# Side-chain replacements in a minibinder against a Caudoviricetes phosphatase

Target, a phosphatase (possibly one domain of it) from unclassified Caudoviricetes: MGSTVRLYQDIDCCLNASHNARAWRREGDDVNAGYCRGFASPRHDDNGAYVSDEDGYRKRPSFRMEWNERLIEALNELPVELVWTTTWREDARQVGTLMGVTLEPQRVLHPISGVTEFPSIDWKWAAIIQEQELDPSPFIAVDDEWDGVTRYKRDAIKALGGLLISPDPNLGMTPADIEKMKAYIAEHG

Starting minibinder, 64 residues: RSIKEDFRDRAEYYYDNGQDRELRAALDEMERYLSDPENASQFTAQERRELRFFIRQLYELLRR

This is the structural model for those sequences.
């Protein structure tokens, strides 16, 4: 039995995407098949510091979240270790609960000290590589920005044996993406 | 444009164009630059760690 595949999962534009039903509709379905909405409020800033309501208060916005229950069902069936890799930071667990994610464990990957910003993909890239150097596993990294990074960054991930999934930010992850992930898991699991 | 930005732009250009010799030379140059304490002092300790991380990753890719 090989190592469990590790899934480095972003939320925004991957699970949270406004046109998700277009990807998950089947023939005969309603236009909004599987579409769900809700709200989440981050408690941490982009650096992962806890934001007090009163003392160092930053305005805590309430973000409209839009996901597809069919995507979440497919995700929950994957035999993977889930690692949230998202600017939601620790609040990713709140979002996962909202969307019905049941995968375990729900670890949160954090930036290497001093490597964080917009575009946020650079901190994710560095943190994934560092973790894989210290604790290698087969892995999948999902972020809509992977197709937009410089080539050497993508090549570095692939050289470690990782699979990159770069969804359309309007659709989020699609059934085709899930099939690529399943194929990778079957090959490496 | 800063020395860091110039280095990264050149390294990315050389990598994207398969110019392995030029890429290696640029990496070597930056390593030597950072080895001099006077030059290194232009960066925070954190920035130096980040630069060394990126340099190492590019060396790793060249070894492939």
């Amino acid at each position: 039995m090989g190592s469990t595949v590790r899934l480095y999962q972003d939320i925004d534009c991957c699970l949270n995407a406004s046109h998700n039903a277009r990807a998950w509709r089947r023939e005969g379905d309603d236009v909004n098949a599987g579409y769900c909405r809700g709200f989440a409020s981050p408690r941490h800033d982009d650096n992962g510091a806890y934001v007090s309501d009163e003392d160092g208060y930053r305005k805590r916005p309430s973000f409209r979240m839009e996901w597809n229950e069919r995507l979440i069902e497919a995700l929950n069936e994957l035999p993977v270790e889930l690692v949230w890799t998202t600017t939601w930071r620790e609040d990713a667990r709140q979002v996962g609960t909202l969307m019905g994610v049941t995968l375990e464990p729900q670890r949160v990957l954090h930036p290497i000290s001093g490597v964080t910003e917009f575009p946020s993909i650079d901190w994710k890239w560095a943190a994934i590589i560092q973790e894989q150097e210290l604790d290698p596993s087969p892995f999948i990294a999902v972020d809509d920005e992977w197709d937009g990074v410089t080539r050497y960054k993508r090549d570095a991930i692939k050289a470690l044996g990782g699979l990159l999934i770069s969804p359309d930010p309007n659709l989020g992850m699609t059934p085709a993406d899930i099939e690529k992930m399943k194929a990778y898991i079957a090959e490496h699991g | 444009r800063s020395i860091k930005e110039d280095f990264r732009d050149r390294a990315e250009y050389y990598y994207d164009n398969g110019q392995d010799r030029e890429l290696r030379a640029a990496l070597d140059e930056m390593e030597r630059y950072l080895s001099d304490p006077e030059n290194a002092s232009q960066f925070t300790a954190q920035e130096r760690r980040e630069l060394r991380f990126f340099i190492r990753q590019l060396y790793e890719l060249l070894r492939r």

The target site centres on a hydrophobic patch of Ile112, Trp125, Ala126 and Ile129, bordered by Glu133 and a loop running through Phe118. Nearby, Tyr152 lies among Thr150, Arg151 and Asp155. The binder's helix 4 crosses the patch and reaches Tyr152, while helix 1 meets that ring and its polar neighbours.

Every structure here is predicted, and every effect comes from rating the modelled interface, with nothing measured.

## Round 1

The binder receives Arg49Gly and Leu58Tyr, both in helix 4. Arg49 has no stable partner, while Leu58 rests against target Tyr152. The variant scores below the starting design and cannot be placed reliably. A bulky ring may crowd Tyr152, though the two replacements are not tested separately.

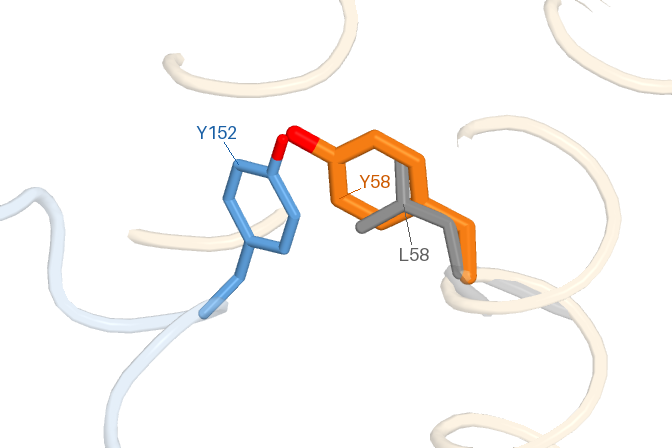
Leu58Tyr beside target Tyr152, with the old side chain gray, the new one orange and the target blue. The close-ups each come from a single predicted structure, whose polar contacts are dashed; the discussion ignores those that don't recur across predictions.

## Round 2

Tyr15Phe in helix 1 is paired with Phe53Leu in helix 4. Tyr15 lies against target Arg151 and Tyr152 and hydrogen-bonds to Asp155; Phe53 covers the hydrophobic patch. Predicted binding is reduced, and the binder's position is uncertain. Losing the hydroxyl or shrinking the hydrophobic cover could each be responsible.

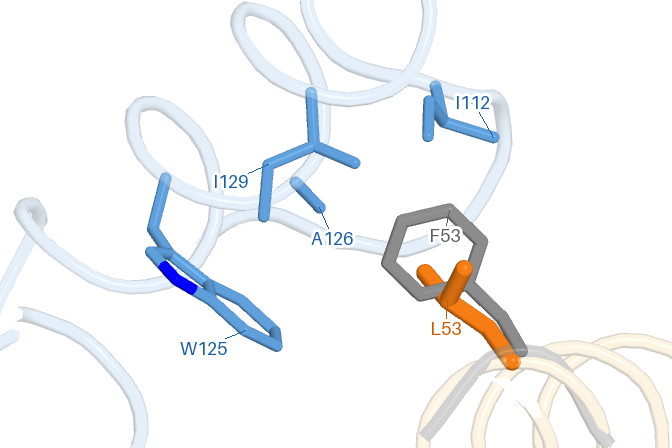
Phe53Leu, overlaid on the earlier pose, with target Ile112, Trp125, Ala126 and Ile129.

## Round 3

Phe53Tyr adds a hydroxyl over the patch, and Leu61Tyr enlarges a helix 4 residue touching target Tyr152 and Asp155. Computed binding goes down. No dependable pose emerges, but burying a polar group or overfilling the space near Tyr152 could be costly.

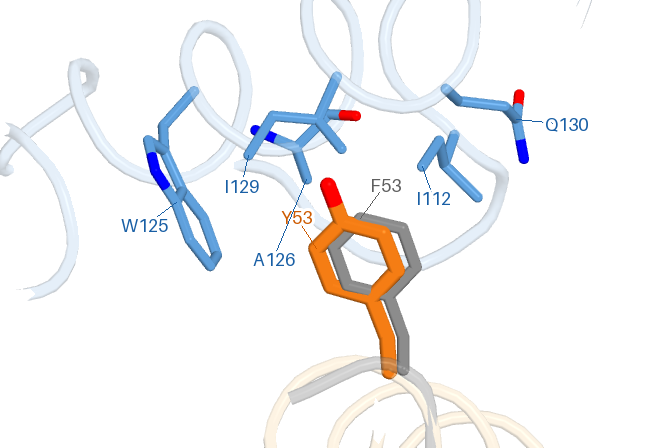
Phe53Tyr among target Ile112, Trp125, Ala126, Ile129 and Gln130.

## Round 4

Tyr15Phe and Asp16Thr alter helix 1, where Tyr15 hydrogen-bonds to target Asp155 and Asp16 holds Arg151 through a salt bridge and a backbone hydrogen bond. The predicted effect is negative, so the starting design stays. The new contacts are unresolved; the missing hydroxyl is again a suspect, as is threonine's poor fit in helices.

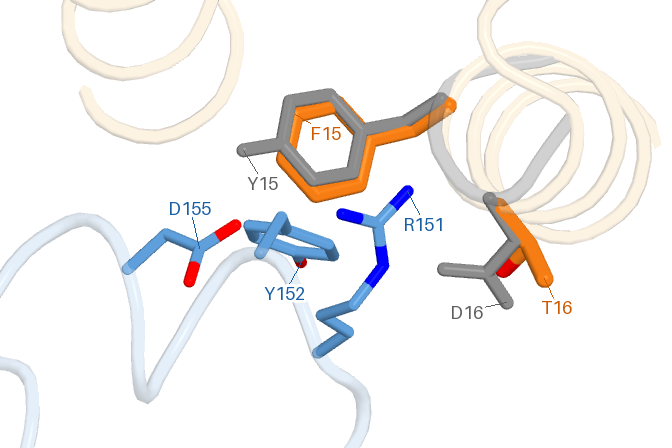
Tyr15Phe and Asp16Thr, overlaid on the earlier pose, with target Arg151, Tyr152 and Asp155.

## Round 5

Arg49Gly and Glu60Lys replace two helix 4 residues without consistent target contacts. Predicted binding is improved, and this becomes the best design so far.

Lys60 forms a salt bridge with target Glu133, and Gly49 grazes Gly114. Elsewhere, binder Glu50 gains a hydrogen bond to the backbone of target Thr116, while binder Gln57 leaves Ile129. Reversing the charge near Glu133 plausibly turns repulsion into attraction, although glycine may also help by making room for the loop.

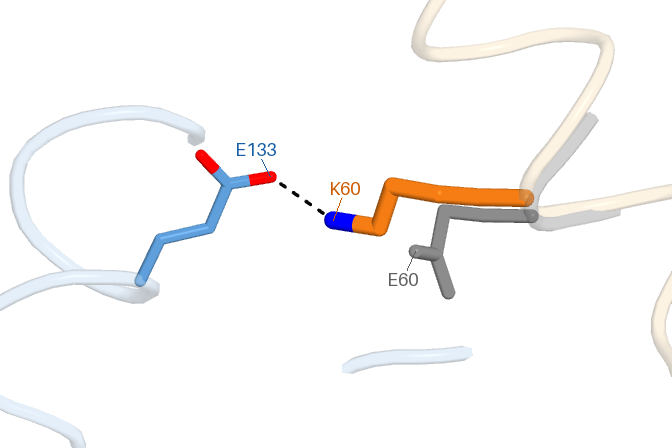
Glu60Lys beside target Glu133.

## Round 6

Asn17His changes a helix 1 residue with no lasting contact, and Arg56Tyr changes a helix 4 residue salt-bridged to target Glu133. The variant is expected to be a weaker binder than the round 5 design. Its placement is unclear, but tyrosine's lack of positive charge is a likely cause.

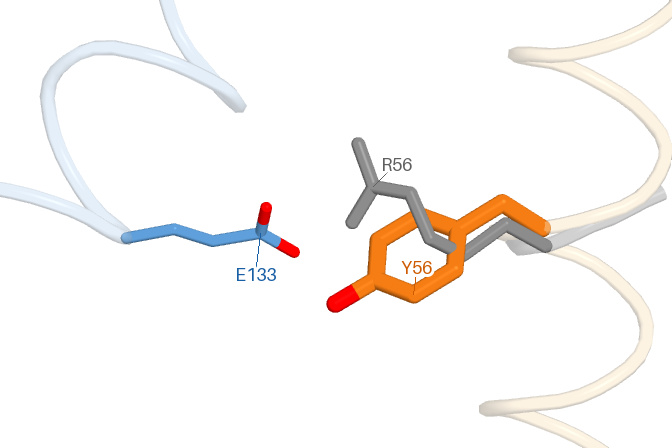
Arg56Tyr beside target Glu133.

## Round 7

Helix 4 takes Gln46Ser, Glu50Gln and Gln57Ile. Beforehand, Gln46 touches target Gly114, Glu50 contacts Val115 and hydrogen-bonds to the Thr116 backbone, and Gln57 lies on Trp125 while hydrogen-bonding to Glu133. Computed binding goes up sharply, and all three are carried forward.

Ser46 hydrogen-bonds to the backbone of target Gly114, Gln50 settles against Val115 and Phe118, and Ile57 keeps the Trp125 contact. Isoleucine may suit that aromatic surface better, and a neutral residue 50 may sit more easily near acidic Glu117. No single replacement can be credited.

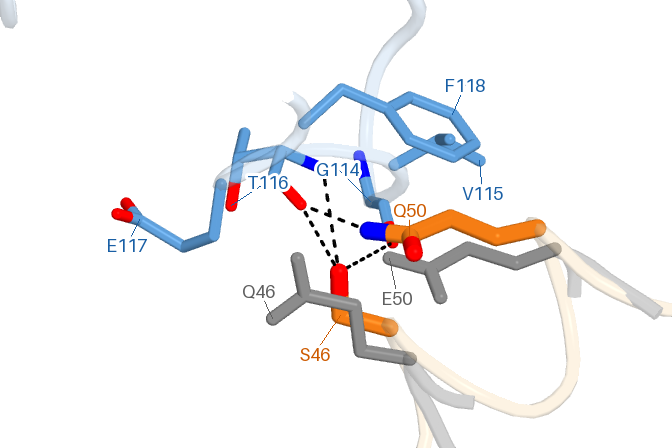
Glu50Gln and Gln46Ser along the target loop from Gly114 to Phe118.

## Round 8

Glu12Asp, Asp16Glu and Phe53Tyr come together. In helix 1, Glu12 leans on target Thr150 and Tyr152 and Asp16 pairs with Arg151; Phe53 occupies the patch. The variant scores far below the round 7 design, without a trustworthy pose. A hydroxyl on the patch may again be unfavorable, though the altered reach of either acid could contribute.

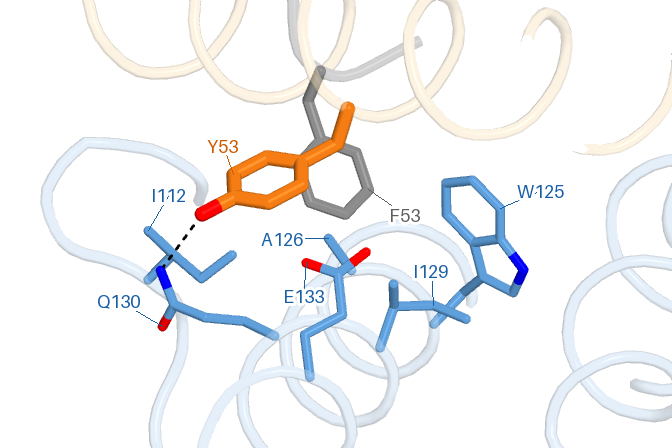
Phe53Tyr with target Ile112, Trp125, Ala126, Ile129, Gln130 and Glu133.

## Round 9

Tyr15Trp and Arg56Asn replace the binder's hydrogen-bond donor to target Asp155 and one of its salt-bridge partners for Glu133. The predicted effect is strongly negative. The new geometry is uncertain, but tryptophan lacks the hydroxyl and asparagine the charge, so both interactions probably suffer.

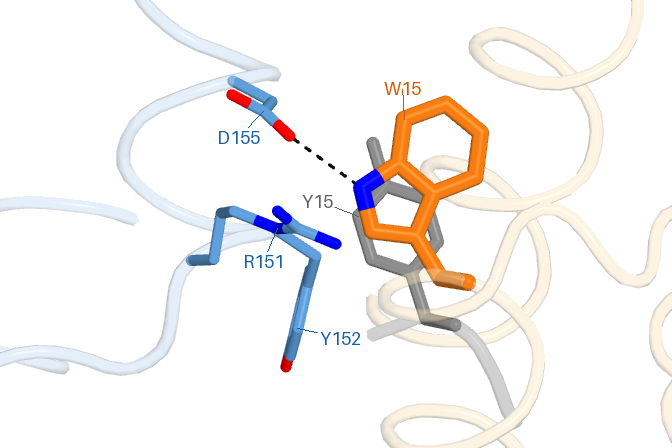
Tyr15Trp with target Arg151, Tyr152 and Asp155.

## Round 10

The replacements are Glu12Lys, Lys60Thr and Leu61Val. Glu12 touches target Thr150 and Tyr152, Lys60 pairs with Glu133, and Leu61 nestles against Tyr152, Asp155 and Ala156. Predicted binding is greatly reduced, and no reliable arrangement is found. Possible causes include a lost salt bridge, valine's shorter reach and a positive charge near target Arg151.

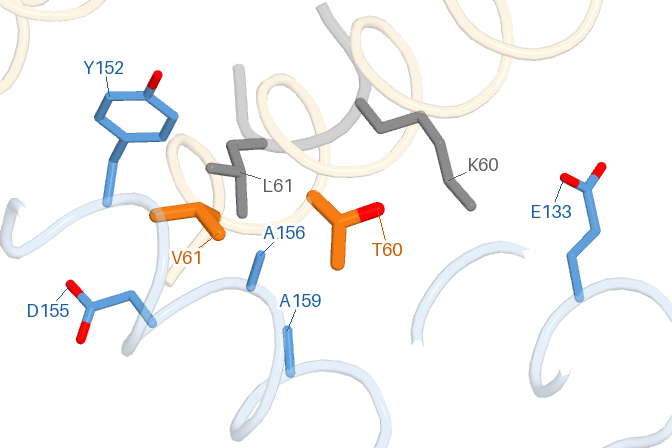
Leu61Val and Lys60Thr with target Glu133, Tyr152, Asp155, Ala156 and Ala159.

## Round 11

Glu12Leu changes the residue against target Thr150 and Tyr152, and Gln50Lys the one against Val115 and Phe118. Predicted binding is essentially unchanged, so the round 7 design stays.

Leu12 retains only Tyr152, while Lys50 keeps Phe118 and forms a salt bridge with target Glu117. Binder Ile57 reaches Tyr152, but binder Tyr15 loses its packing against Arg151 and Asp155. Gains and losses may cancel.

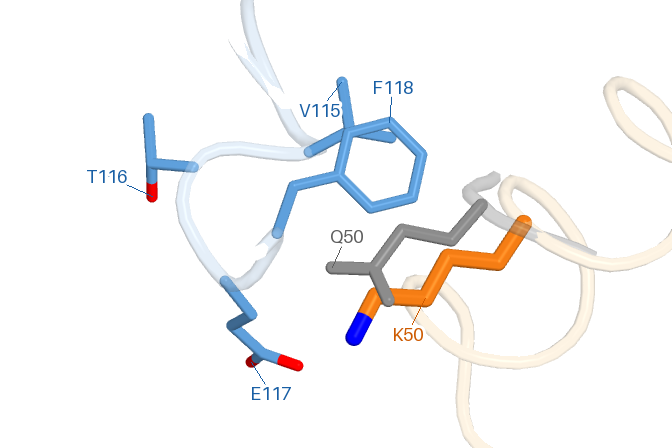
Gln50Lys beside target Val115, Thr116, Glu117 and Phe118.

## Round 12

Ser46Arg is combined with Arg64Gln at the binder's C-terminus. Ser46 hydrogen-bonds to the backbone of target Gly114, and Arg64 currently forms a salt bridge with Asp155. Computed binding goes down steeply.

Arg46 lies against target Glu117, Gln64 only brushes Ala159, and binder Gln50 loses Phe118. Giving up both polar links may explain the drop, and the long arginine may also disturb the fit along the loop.

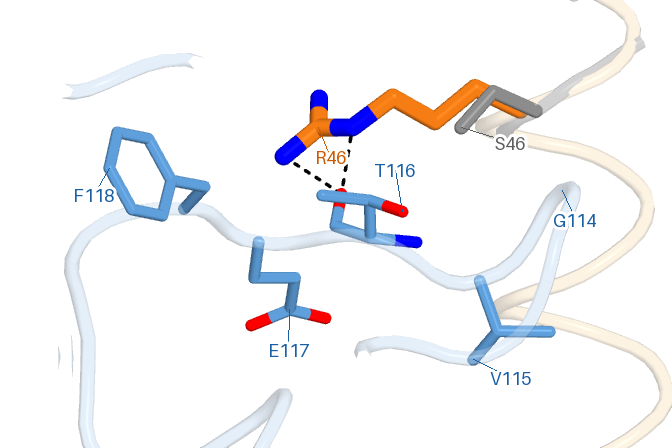
Ser46Arg along the target loop from Gly114 to Phe118.

## Round 13

Gly49Arg and Gln50Arg both face the target loop, where Gly49 skims Val115 and Gln50 contacts Val115 and Phe118. This variant is expected to be a much weaker binder than the best design so far.

Arg49 makes only glancing contact with target Ser113, Gly114 and Val115. Arg50 keeps Val115 and gains a salt bridge with Glu117, but leaves Phe118. Since Lys50 makes that bridge without an overall penalty in round 11, added bulk or the lost Phe118 contact seems a likelier cause than the charge at position 50.

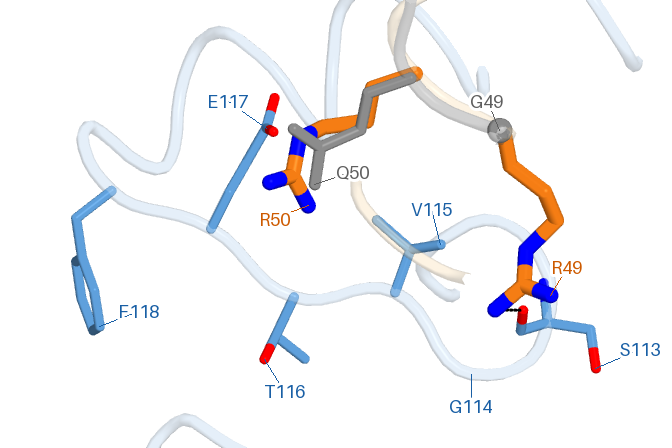
Gln50Arg and Gly49Arg along the target loop from Ser113 to Phe118.

## Round 14

Glu12Trp and Tyr15Glu replace two helix 1 residues that touch target Tyr152, the first also meeting Thr150 and the second Arg151 and Asp155. The variant scores far below the best design so far, and its contacts cannot be assigned. Glu15 gives up aromatic packing and may repel Asp155, while Trp12 may be too large.

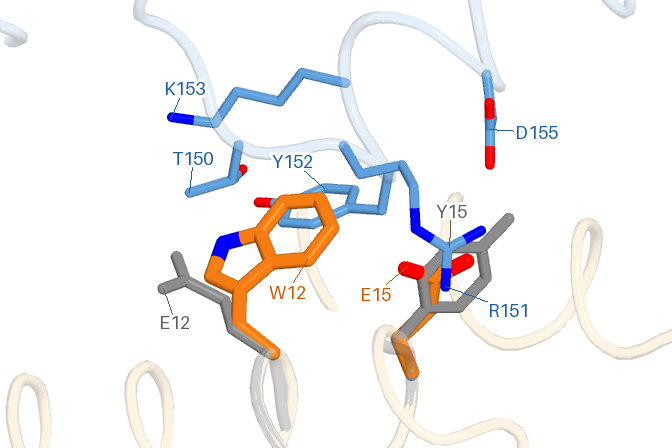
Tyr15Glu and Glu12Trp, overlaid on the earlier pose, with target Thr150, Arg151, Tyr152, Lys153 and Asp155.

## Round 15

Asp16Asn in helix 1 accompanies Phe54Met in helix 4. Asp16 has its salt bridge and backbone hydrogen bond to target Arg151, and Phe54 rests on Tyr152. The predicted effect is strongly positive, and both replacements are kept.

Asn16 preserves the backbone hydrogen bond without the salt bridge. Met54 stays on target Tyr152, which binder Ile57 now also reaches. Flexible methionine may let helix 4 settle more closely, but its share is not isolated, and the contacts show no clear benefit from asparagine.

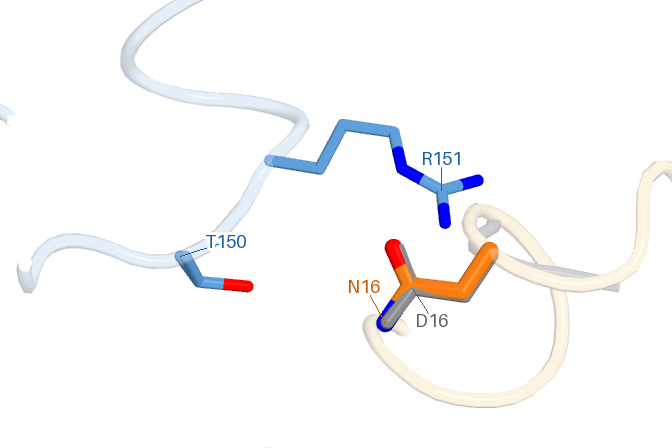
Asp16Asn beside target Thr150 and Arg151.

## The final design

The best design overall combines Asp16Asn, Gln46Ser, Arg49Gly, Glu50Gln, Phe54Met, Gln57Ile and Glu60Lys. It scores far above the start, with a confidently predicted interface.

Final sequence: RSIKEDFRDRAEYYYNNGQDRELRAALDEMERYLSDPENASQFTASERGQLRFMIRILYKLLRR

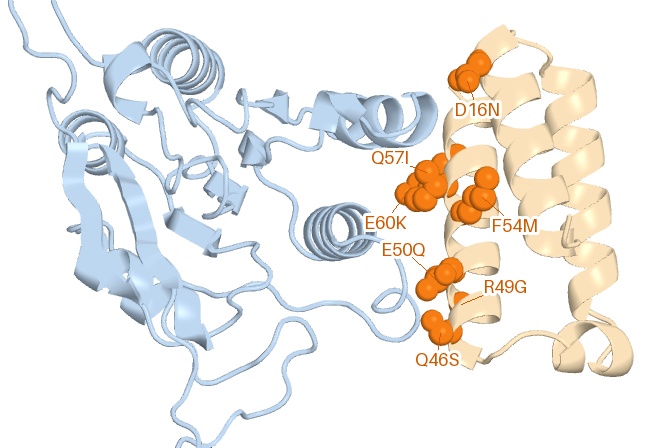
The final complex, with the target pale blue, the binder pale orange and side chains that differ from the start as orange spheres.

## What this target wants from a binder

The predictions favor a hydrophobic centre: binder Phe53 on the patch, Ile57 spanning target Trp125 and Tyr152, and Met54, Leu58 and Leu61 around Tyr152. At the edges, they favor positive Arg56 and Lys60 facing target Glu133, and Tyr15 offering its ring to Tyr152 and its hydroxyl to Asp155. Neutral Asn16 suffices beside target Arg151, and position 12 appears to tolerate leucine as well as glutamate. Along the target loop, the preferred binder residues are small at 46 and 49, with Gln50 reaching Phe118.

The predictions argue against changing binder Tyr15 or Phe53, placing tyrosine at 58 or 61, removing the charges facing Glu133, or crowding the loop with arginines. Because every round combines replacements, these preferences for individual positions remain inferences.